The target was a PRD domain-containing protein.

Target sequence: MDFTERLNLYLEGGMIQPDDVADVQAIITMFDQKYHIVLQEENADTFIAHLCAAFGRSATGEEVEPLPPEVKAELEGLDSYPQSLQMLKDVMAATRNRLNPTEQDYALLHINNLIARLAEGCGN

Starting minibinder: NLSPEERERRKQFNIRVAKVLAKYTEKEKEKYEKNLGADGKKREQQKEYIEELQGLIERTEKVIKQ

Predicted starting complex, target first:
Amino acid sequence: MDFTERLNLYLEGGMIQPDDVADVQAIITMFDQKYHIVLQEENADTFIAHLCAAFGRSATGEEVEPLPPEVKAELEGLDSYPQSLQMLKDVMAATRNRLNPTEQDYALLHINNLIARLAEGCGN
Amino acid sequence: NLSPEERERRKQFNIRVAKVLAKYTEKEKEKYEKNLGADGKKREQQKEYIEELQGLIERTEKVIKQ
């Protein structure tokens, strides 16, 4: 199931703006074209919802609690880290670099969760 | 194919990640619940996001318990 209903609701509810919807669409297109991953509610609901919430926070200047340093270090030590870091860089490019460093760390966490969920579906 | 040691390390990392996500998600859900509007499209959007956050909490709880 695509993200049309979620994005329309978040837009109508005021969490995001039309430019944010365009950025999410660009991310979806980028994952499909570059990584051959079709982002859908089944595999990426939390990732897309998080990005939308982050756009809303950026608009108001709201900040979230940083990742604990030990979790960030473990994330950087994963075999998937080089891939997830590259995916994060592509997300940053698609979203015009609007995510602050803490939001980038949370996006990286969600990207690694995405990779793990996809591996479970493929590696069963 | 992961070795038994690598599989265990990945499992323990996933549990730690799930605990961080659950803690962060609970805080965000509470914030949205406190600021829930009375009616309208904003309220509908807020309730849907709260449901998404609750779903994530439930998934993280399953990871923590395995």
């Amino acid at each position: 199931m695509d993200f049309t209903e979620r994005l329309n609701l978040y837009l109508e509810g005021g969490m995001i703006q039309p430019d944010d919807v365009a950025d999410v669409q660009a991310i979806i297109t980028m994952f499909d074209q570059k990584y051959h991953i079709v982002l859908q509610e089944e595999n990426a609901d939390t990732f897309i919802a998080h990005l939308c919430a982050a756009f809303g926070r950026s608009a108001t200047g709201e900040e979230v609690e940083p990742l604990p340093p030990e979790v960030k270090a473990e994330l950087e030590g994963l075999d998937s880290y080089p891939q997830s870091l590259q995916m994060l860089k592509d997300v940053m490019a698609a979203t015009r670099n609007r995510l602050n460093p803490t939001e980038q760390d949370y996006a990286l966490l969600h990207i690694n969760n995405l990779i793990a969920r996809l591996a479970e579906g493929c590696g069963n | 194919n992961l070795s038994p040691e690598e599989r265990e390390r990945r499992k323990q990392f996933n549990i730690r990640v799930a605990k961080v996500l659950a803690k962060y998600t609970e805080k965000e859900k509470e914030k949205y619940e406190k600021n829930l509007g009375a009616d309208g499209k904003k309220r509908e959007q807020q309730k849907e996001y709260i449901e998404e956050l609750q779903g994530l909490i439930e998934r993280t709880e399953k990871v923590i318990k395995q």

All structures and binding outcomes here were computed predictions, not measurements.

The first design made Q45K in the binder's second helix, where Gln45 had rested against the target's Leu9 and Gly13. Under this mutation, the predicted interface became stronger, making it the current lead. Lys45 kept Leu9 and took over a salt bridge to target Glu12 from binder Lys41, so it was probably better placed to meet that charge.

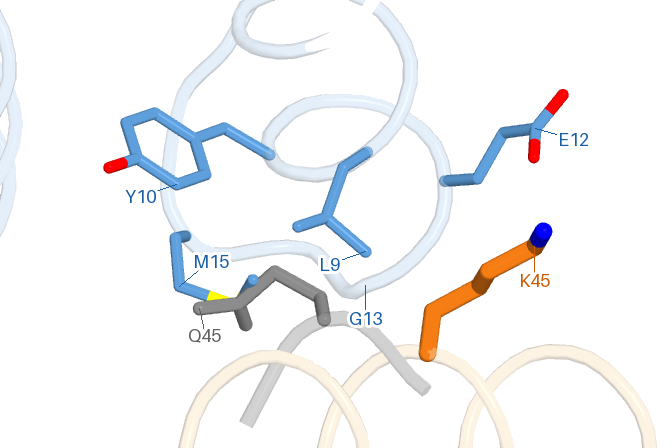
Q45K beside target Leu9, Glu12 and Gly13, with the old side chain gray, the new one orange and target residues blue. These views use one predicted model apiece and draw its polar contacts as dashes; the discussion ignores those that don't recur across predictions.

Next came Y24V/K31Y/Y49V. Binder Tyr24 had touched target His50, Val64 and Tyr106 and hydrogen-bonded to Arg57 and Glu103, Lys31 had paired with target Glu62, and Tyr49 had covered target Tyr10 and Met15. Predicted binding was steady, and the lead stayed. Val24 kept His50 and Tyr106, Tyr31 lost the salt bridge, and Val49 traded Met15 for target Leu9. New packing elsewhere may have offset the losses.

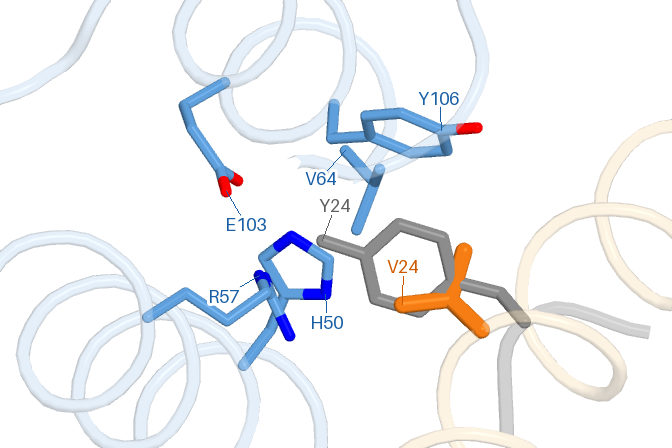
Y24V among target His50, Arg57, Val64 and Tyr106.

L21F/Y32W/T60F changed Leu21, which lay on target His110, Tyr32, on target Met15, and Thr60, which had no consistent partner. According to the structural model, this increased binding, and all three were carried forward. Phe21 added target Leu109, Trp32 stayed on Met15, and Phe60 reached target Thr46. The larger rings likely buried more surface, though this design did not separate their contributions.

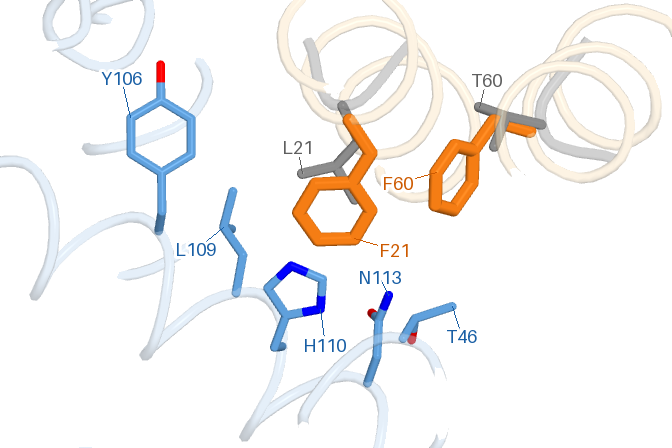
L21F and T60F with target Thr46, Leu109 and His110.

F13Y added a hydroxyl to a first-helix ring nestled against target Glu74, Leu75 and Leu78. Against the current lead, it was modelled as equivalent and was not kept. Tyr13 held Glu74 and Leu78 but lost Leu75, suggesting that the site accommodated the hydroxyl without benefiting from it.

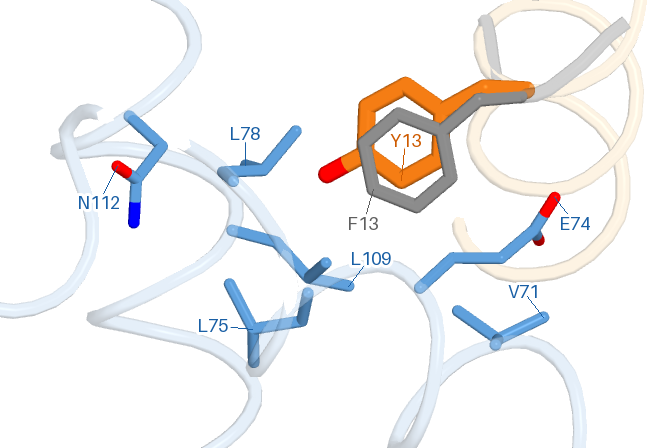
F13Y beside target Glu74, Leu75 and Leu78.

K27L/E28I/K45M replaced binder residues that formed salt bridges with target Glu65, Arg57 and Glu12, respectively. With these mutations, the predicted association seemed to deteriorate, so they were dropped. Leu27 lay against Glu65, Ile28 only grazed Arg57, and Met45 spread over target Leu9, Tyr10, Gly13 and Met15. Nonpolar contact apparently did not repay the lost charge pairs, even though binder Lys41 returned to Glu12.

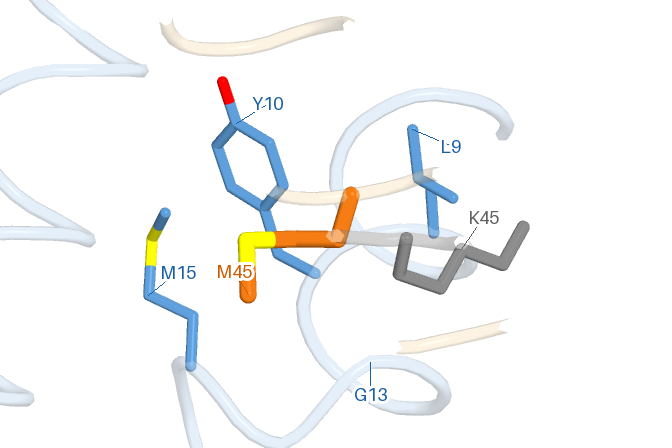
K45M near target Leu9, Tyr10 and Met15, with the old binder laid onto the new pose.

R59E reversed the charge of Arg59, which paired with target Asp45 from late in the second helix. The computed interface became weaker, and arginine stayed. Glu59 found no lasting partner, as might be expected of an acid placed near another acid.

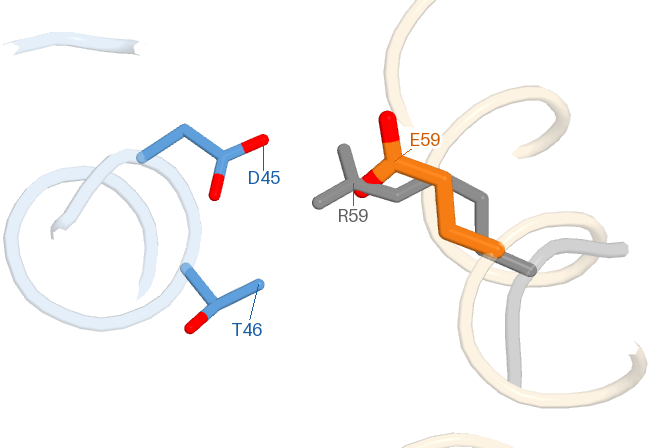
R59E beside target Asp45 and Thr46.

In Y24L/E48R/L56F, the outgoing Tyr24 had hydrogen-bonded to target His50 and Arg57 and touched Val64 and Tyr106. Glu48 had leaned on target Leu9, and Leu56 had scarcely reached target Thr46. For this set, predicted binding was higher, and it became the current lead. Leu24 gave up the hydrogen bonds but still met Arg57, Val64 and Tyr106, Arg48 kept Leu9, and Phe56 covered target Asp45, Thr46 and Ala49. Better filling at position 56 was a plausible reason, but that mutation was never tested alone.

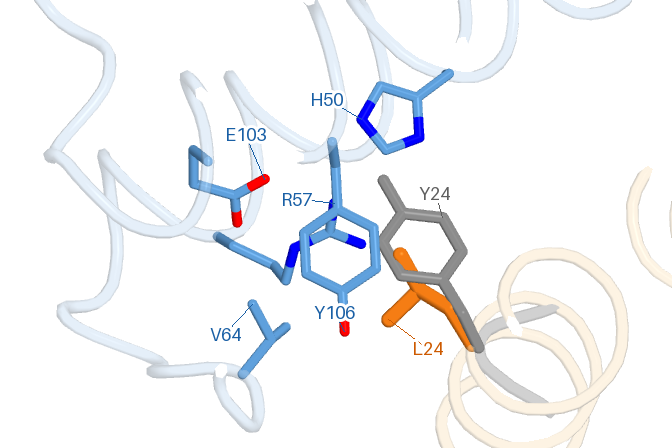
Y24L among target His50, Arg57, Val64 and Tyr106.

K42L altered a second-helix lysine lying against target Gly13. In the model, it left binding unaffected and was not adopted. Leu42 made the same contact, which apparently did not need a charge.

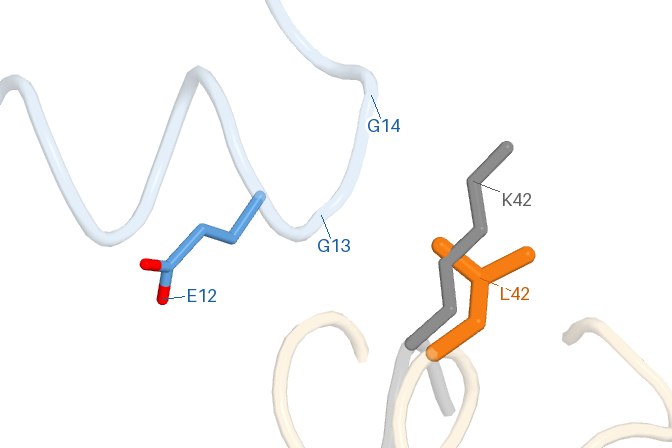
K42L beside target Glu12, Gly13 and Gly14.

E52L removed a carboxylate that formed a salt bridge with target Arg6 and a hydrogen bond with target Tyr10. Compared with the current lead, the prediction was equivalent, so Glu52 remained. Leu52 only brushed target Arg6 and Leu9. Perhaps the polar bonds had been worth little more than the cost of shedding water to form them.

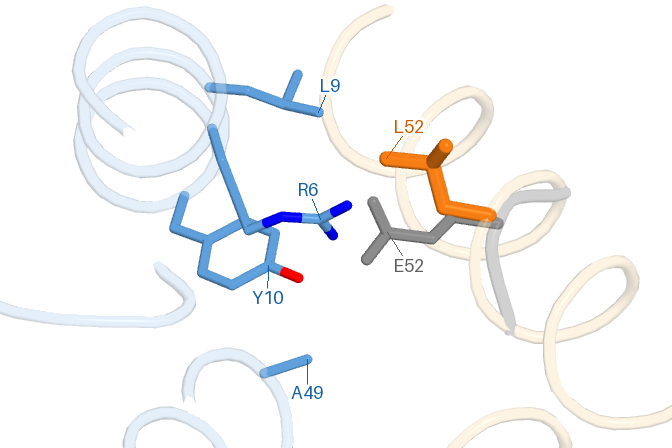
E52L near target Arg6, Leu9 and Tyr10.

R9K/F13L/R48Q changed Arg9, at the fringe of target Glu74, Phe13, on target Glu74, Leu75 and Leu78, and Arg48, on target Leu9. The modelled association seemed to deteriorate sharply, and the set was discarded. The binder could not be placed reliably, leaving no contacts to interpret. Loss of the Phe13 ring was a reasonable suspect, although the other mutations could have contributed.

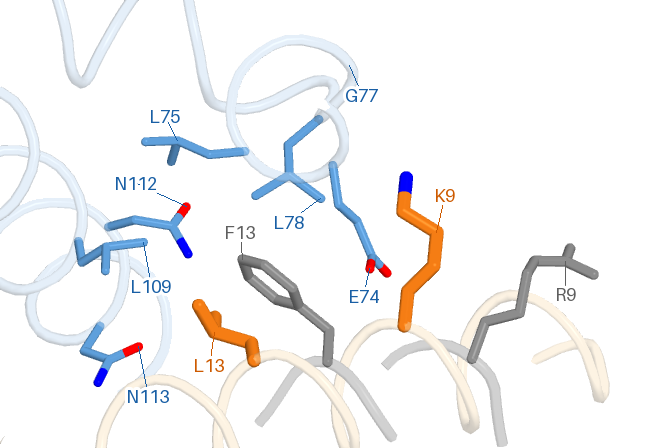
F13L and R9K laid onto the earlier pose, near target Glu74, Leu75 and Leu78.

K23R/E52D/F56Y involved Lys23, paired with target Glu65, Glu52, bonded to target Arg6 and Tyr10, and Phe56, on target Asp45, Thr46 and Ala49. Under these mutations, the predicted interface became neither stronger nor weaker, and the lead was unchanged. Each replacement kept those partners, consistent with its similar chemistry. Tyr56 also hydrogen-bonded to Arg6 and Asp45, with no evident net benefit.

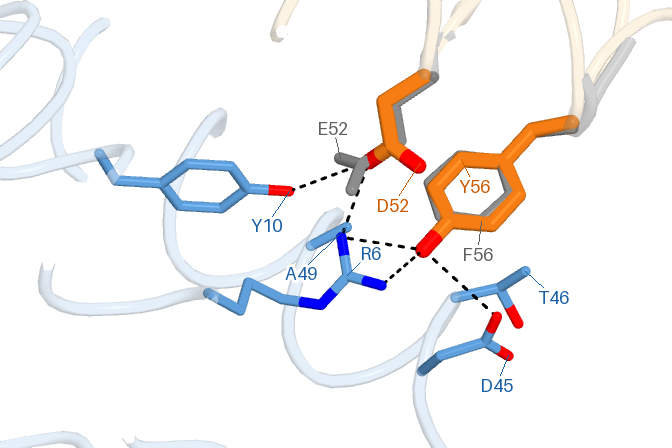
F56Y and E52D with target Arg6, Tyr10 and Asp45.

F21S/K42L/Y49S replaced Phe21, on target Leu109 and His110, Lys42, on target Gly13, and Tyr49, on target Tyr10 and Met15. For this design, expected binding was far lower, and it was set aside. Both serines hardly reached the target, and Leu42 lost steady contact. Since K42L alone had been neutral, the likely cause was stripping bulk from position 21, position 49 or both.

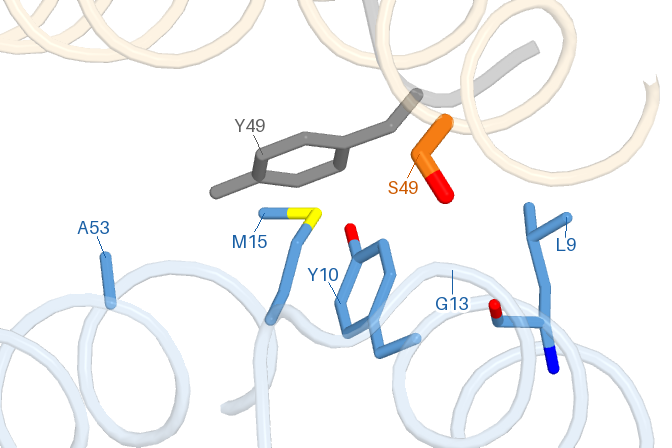
Y49S near target Leu9, Tyr10 and Met15.

F13R/W32Y/E52L changed Phe13 at the target's Leu75 and Leu78 patch, Trp32 on target Met15, and Glu52 at target Arg6 and Tyr10. According to the model, it greatly decreased binding and was rejected. No dependable binding arrangement emerged. E52L had been neutral and Tyr32 had served in earlier leads, which pointed to the charged Arg13 facing a largely nonpolar patch.

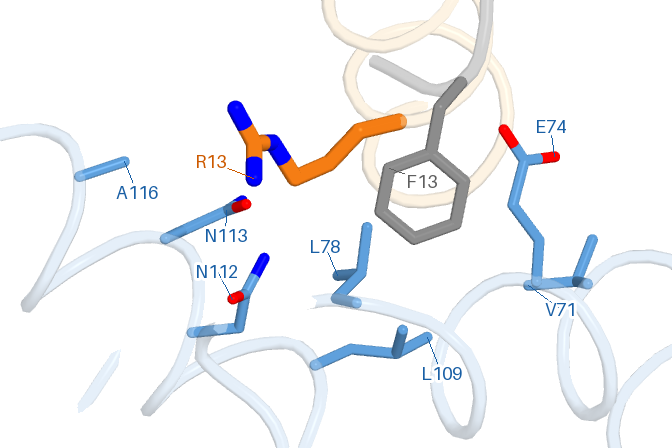
F13R laid onto the earlier pose, near target Glu74, Leu78 and Leu109.

F13H changed only the ring touching target Glu74, Leu75 and Leu78. Versus the current lead, it was predicted to be far weaker, so Phe13 stayed. The model could not settle on a trustworthy complex, and here a single mutation was responsible. Histidine is smaller and more polar than phenylalanine, and probably could not supply the broad carbon face that tyrosine had preserved.

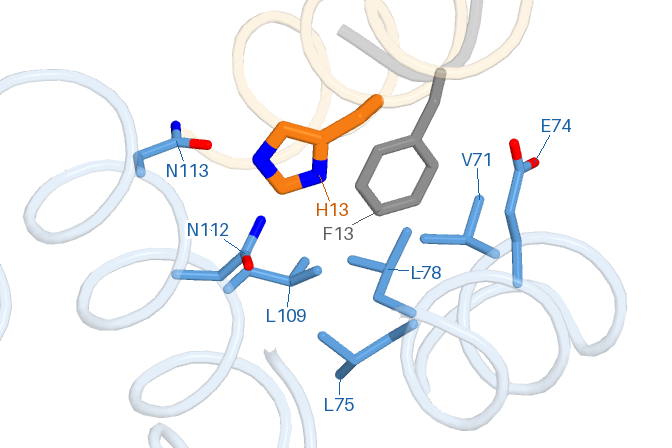
F13H laid onto the earlier pose, near target Glu74, Leu75 and Leu78.

V17T put a hydroxyl into a first-helix position resting on target Leu109. With this mutation, the predicted association seemed to hold, and the lead kept valine. Thr17 still touched Leu109, likely because the two side chains share a similar branched shape.

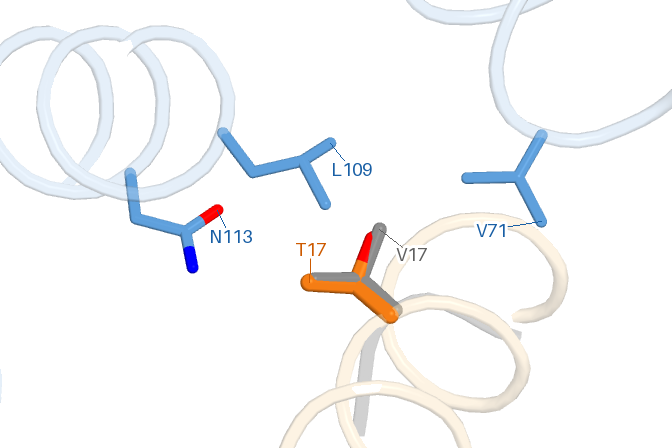
V17T beside target Val71, Leu109 and Asn113.

V20T/K42T/Y49F altered Val20, on target Pro68 and Tyr106, Lys42, on target Gly13, and Tyr49, on target Tyr10 and Met15. The computed interface was no stronger or weaker, and none was retained. Thr20 lost Pro68, but the other contacts survived, suggesting that the Tyr49 hydroxyl was dispensable.

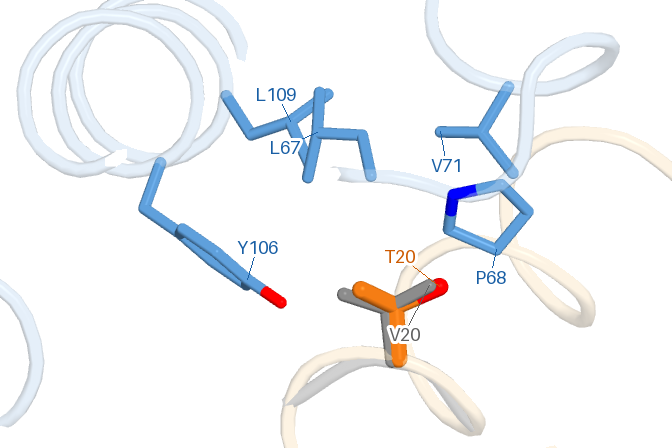
V20T near target Pro68 and Tyr106.

F21L restored the starting residue where Phe21 met target Leu109 and His110. Predicted binding was steady, and Phe21 stayed in the lead. Leu21 reached both partners, so an aromatic ring seemed unnecessary here. This also hinted that the earlier gain from L21F/Y32W/T60F owed more to the other two mutations.

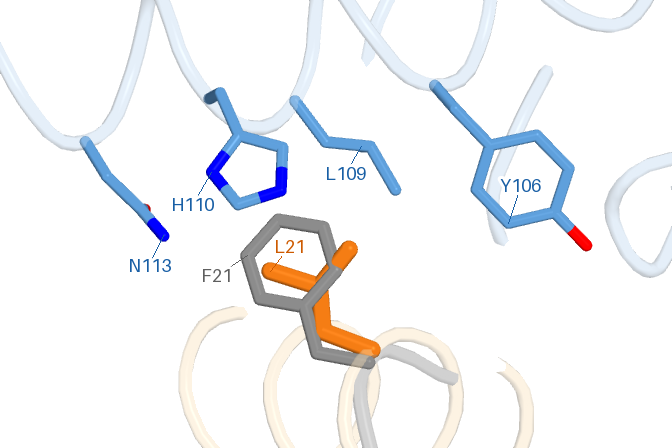
F21L beside target Leu109 and His110.

K23Y/E52Q/F56R replaced Lys23, paired with target Glu65, Glu52, bonded to target Arg6 and Tyr10, and Phe56, over target Asp45, Thr46 and Ala49. In the structural model, it decreased binding and was not carried forward. Tyr23 lay on target Val64 and Glu65, while Gln52 lost its partners. Arg56 paired with Asp45 but sat near the positive Arg6, and binder Glu28 lost its bridge to target Arg57. Lost packing, lost charge pairs and repulsion may all have contributed.

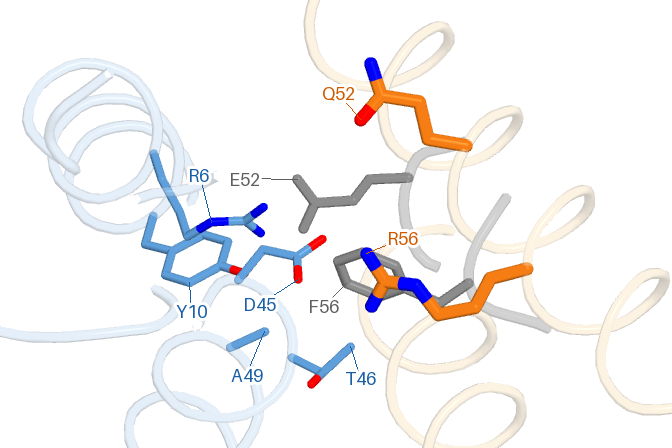
F56R and E52Q with target Arg6, Tyr10 and Asp45.

F13Y/F21H/K23N changed three first-helix residues: Phe13, on target Glu74, Leu75 and Leu78, Phe21, on target Leu109 and His110, and Lys23, paired with target Glu65. Against the current lead, it was predicted to be far weaker and was dropped. The binder shifted, and none of the new residues held a consistent contact. F13Y alone had been tolerated, implicating the polar His21, the lost Lys23 salt bridge or the combination.

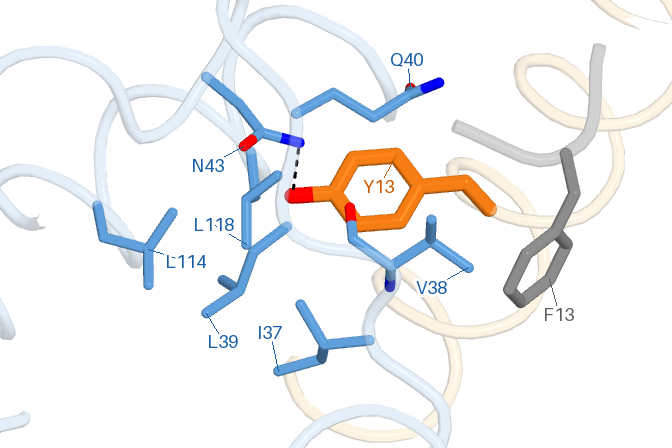
F13Y near target Ile37, Leu39 and Leu114, with the old binder laid onto the new pose.

The best design overall carried L21F/Y24L/Y32W/Q45K/E48R/L56F/T60F. It was predicted to bind far better than the start, with a confidently modelled interface.

Final sequence: NLSPEERERRKQFNIRVAKVFAKLTEKEKEKWEKNLGADGKKREKQKRYIEELQGFIERFEKVIKQ

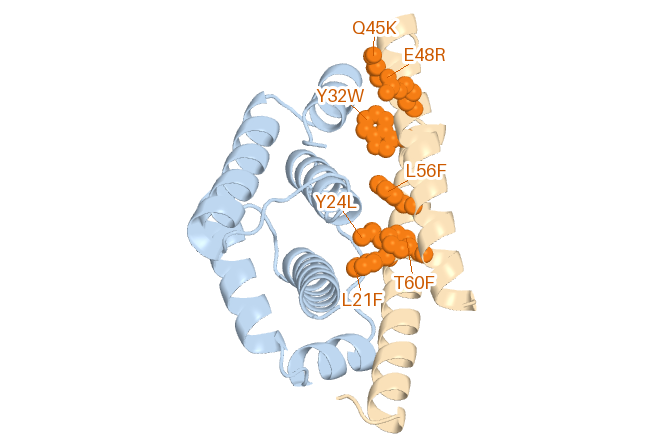
The final complex, with the target pale blue, the binder pale orange and side chains that differ from the start as orange spheres.

The predictions favored a binder with nonpolar contacts along both helices and complementary charges around them. The clearest preference was at binder position 13, where phenylalanine or tyrosine suited the target patch around Leu78. Position 21 accepted phenylalanine or leucine against target Leu109 and His110, and leucine sufficed at 24. Trp32 on target Met15, and Phe56 and Phe60 around target Thr46, belonged to favored combinations, although their individual shares remained unresolved.

Among the charges, the models favored Lys45 facing target Glu12 and Arg59 facing target Asp45. Binder positions 42 and 52 were permissive, threonine was tolerated at 17 and 20, and position 49 accepted phenylalanine or valine within combinations. The predictions argued against histidine at 13, and probably leucine or arginine there too, as well as glutamate at 59. They also disfavored combinations that put polar residues at 21, serine at 49 or arginine at 56, or that traded several salt bridges for nonpolar contact at once.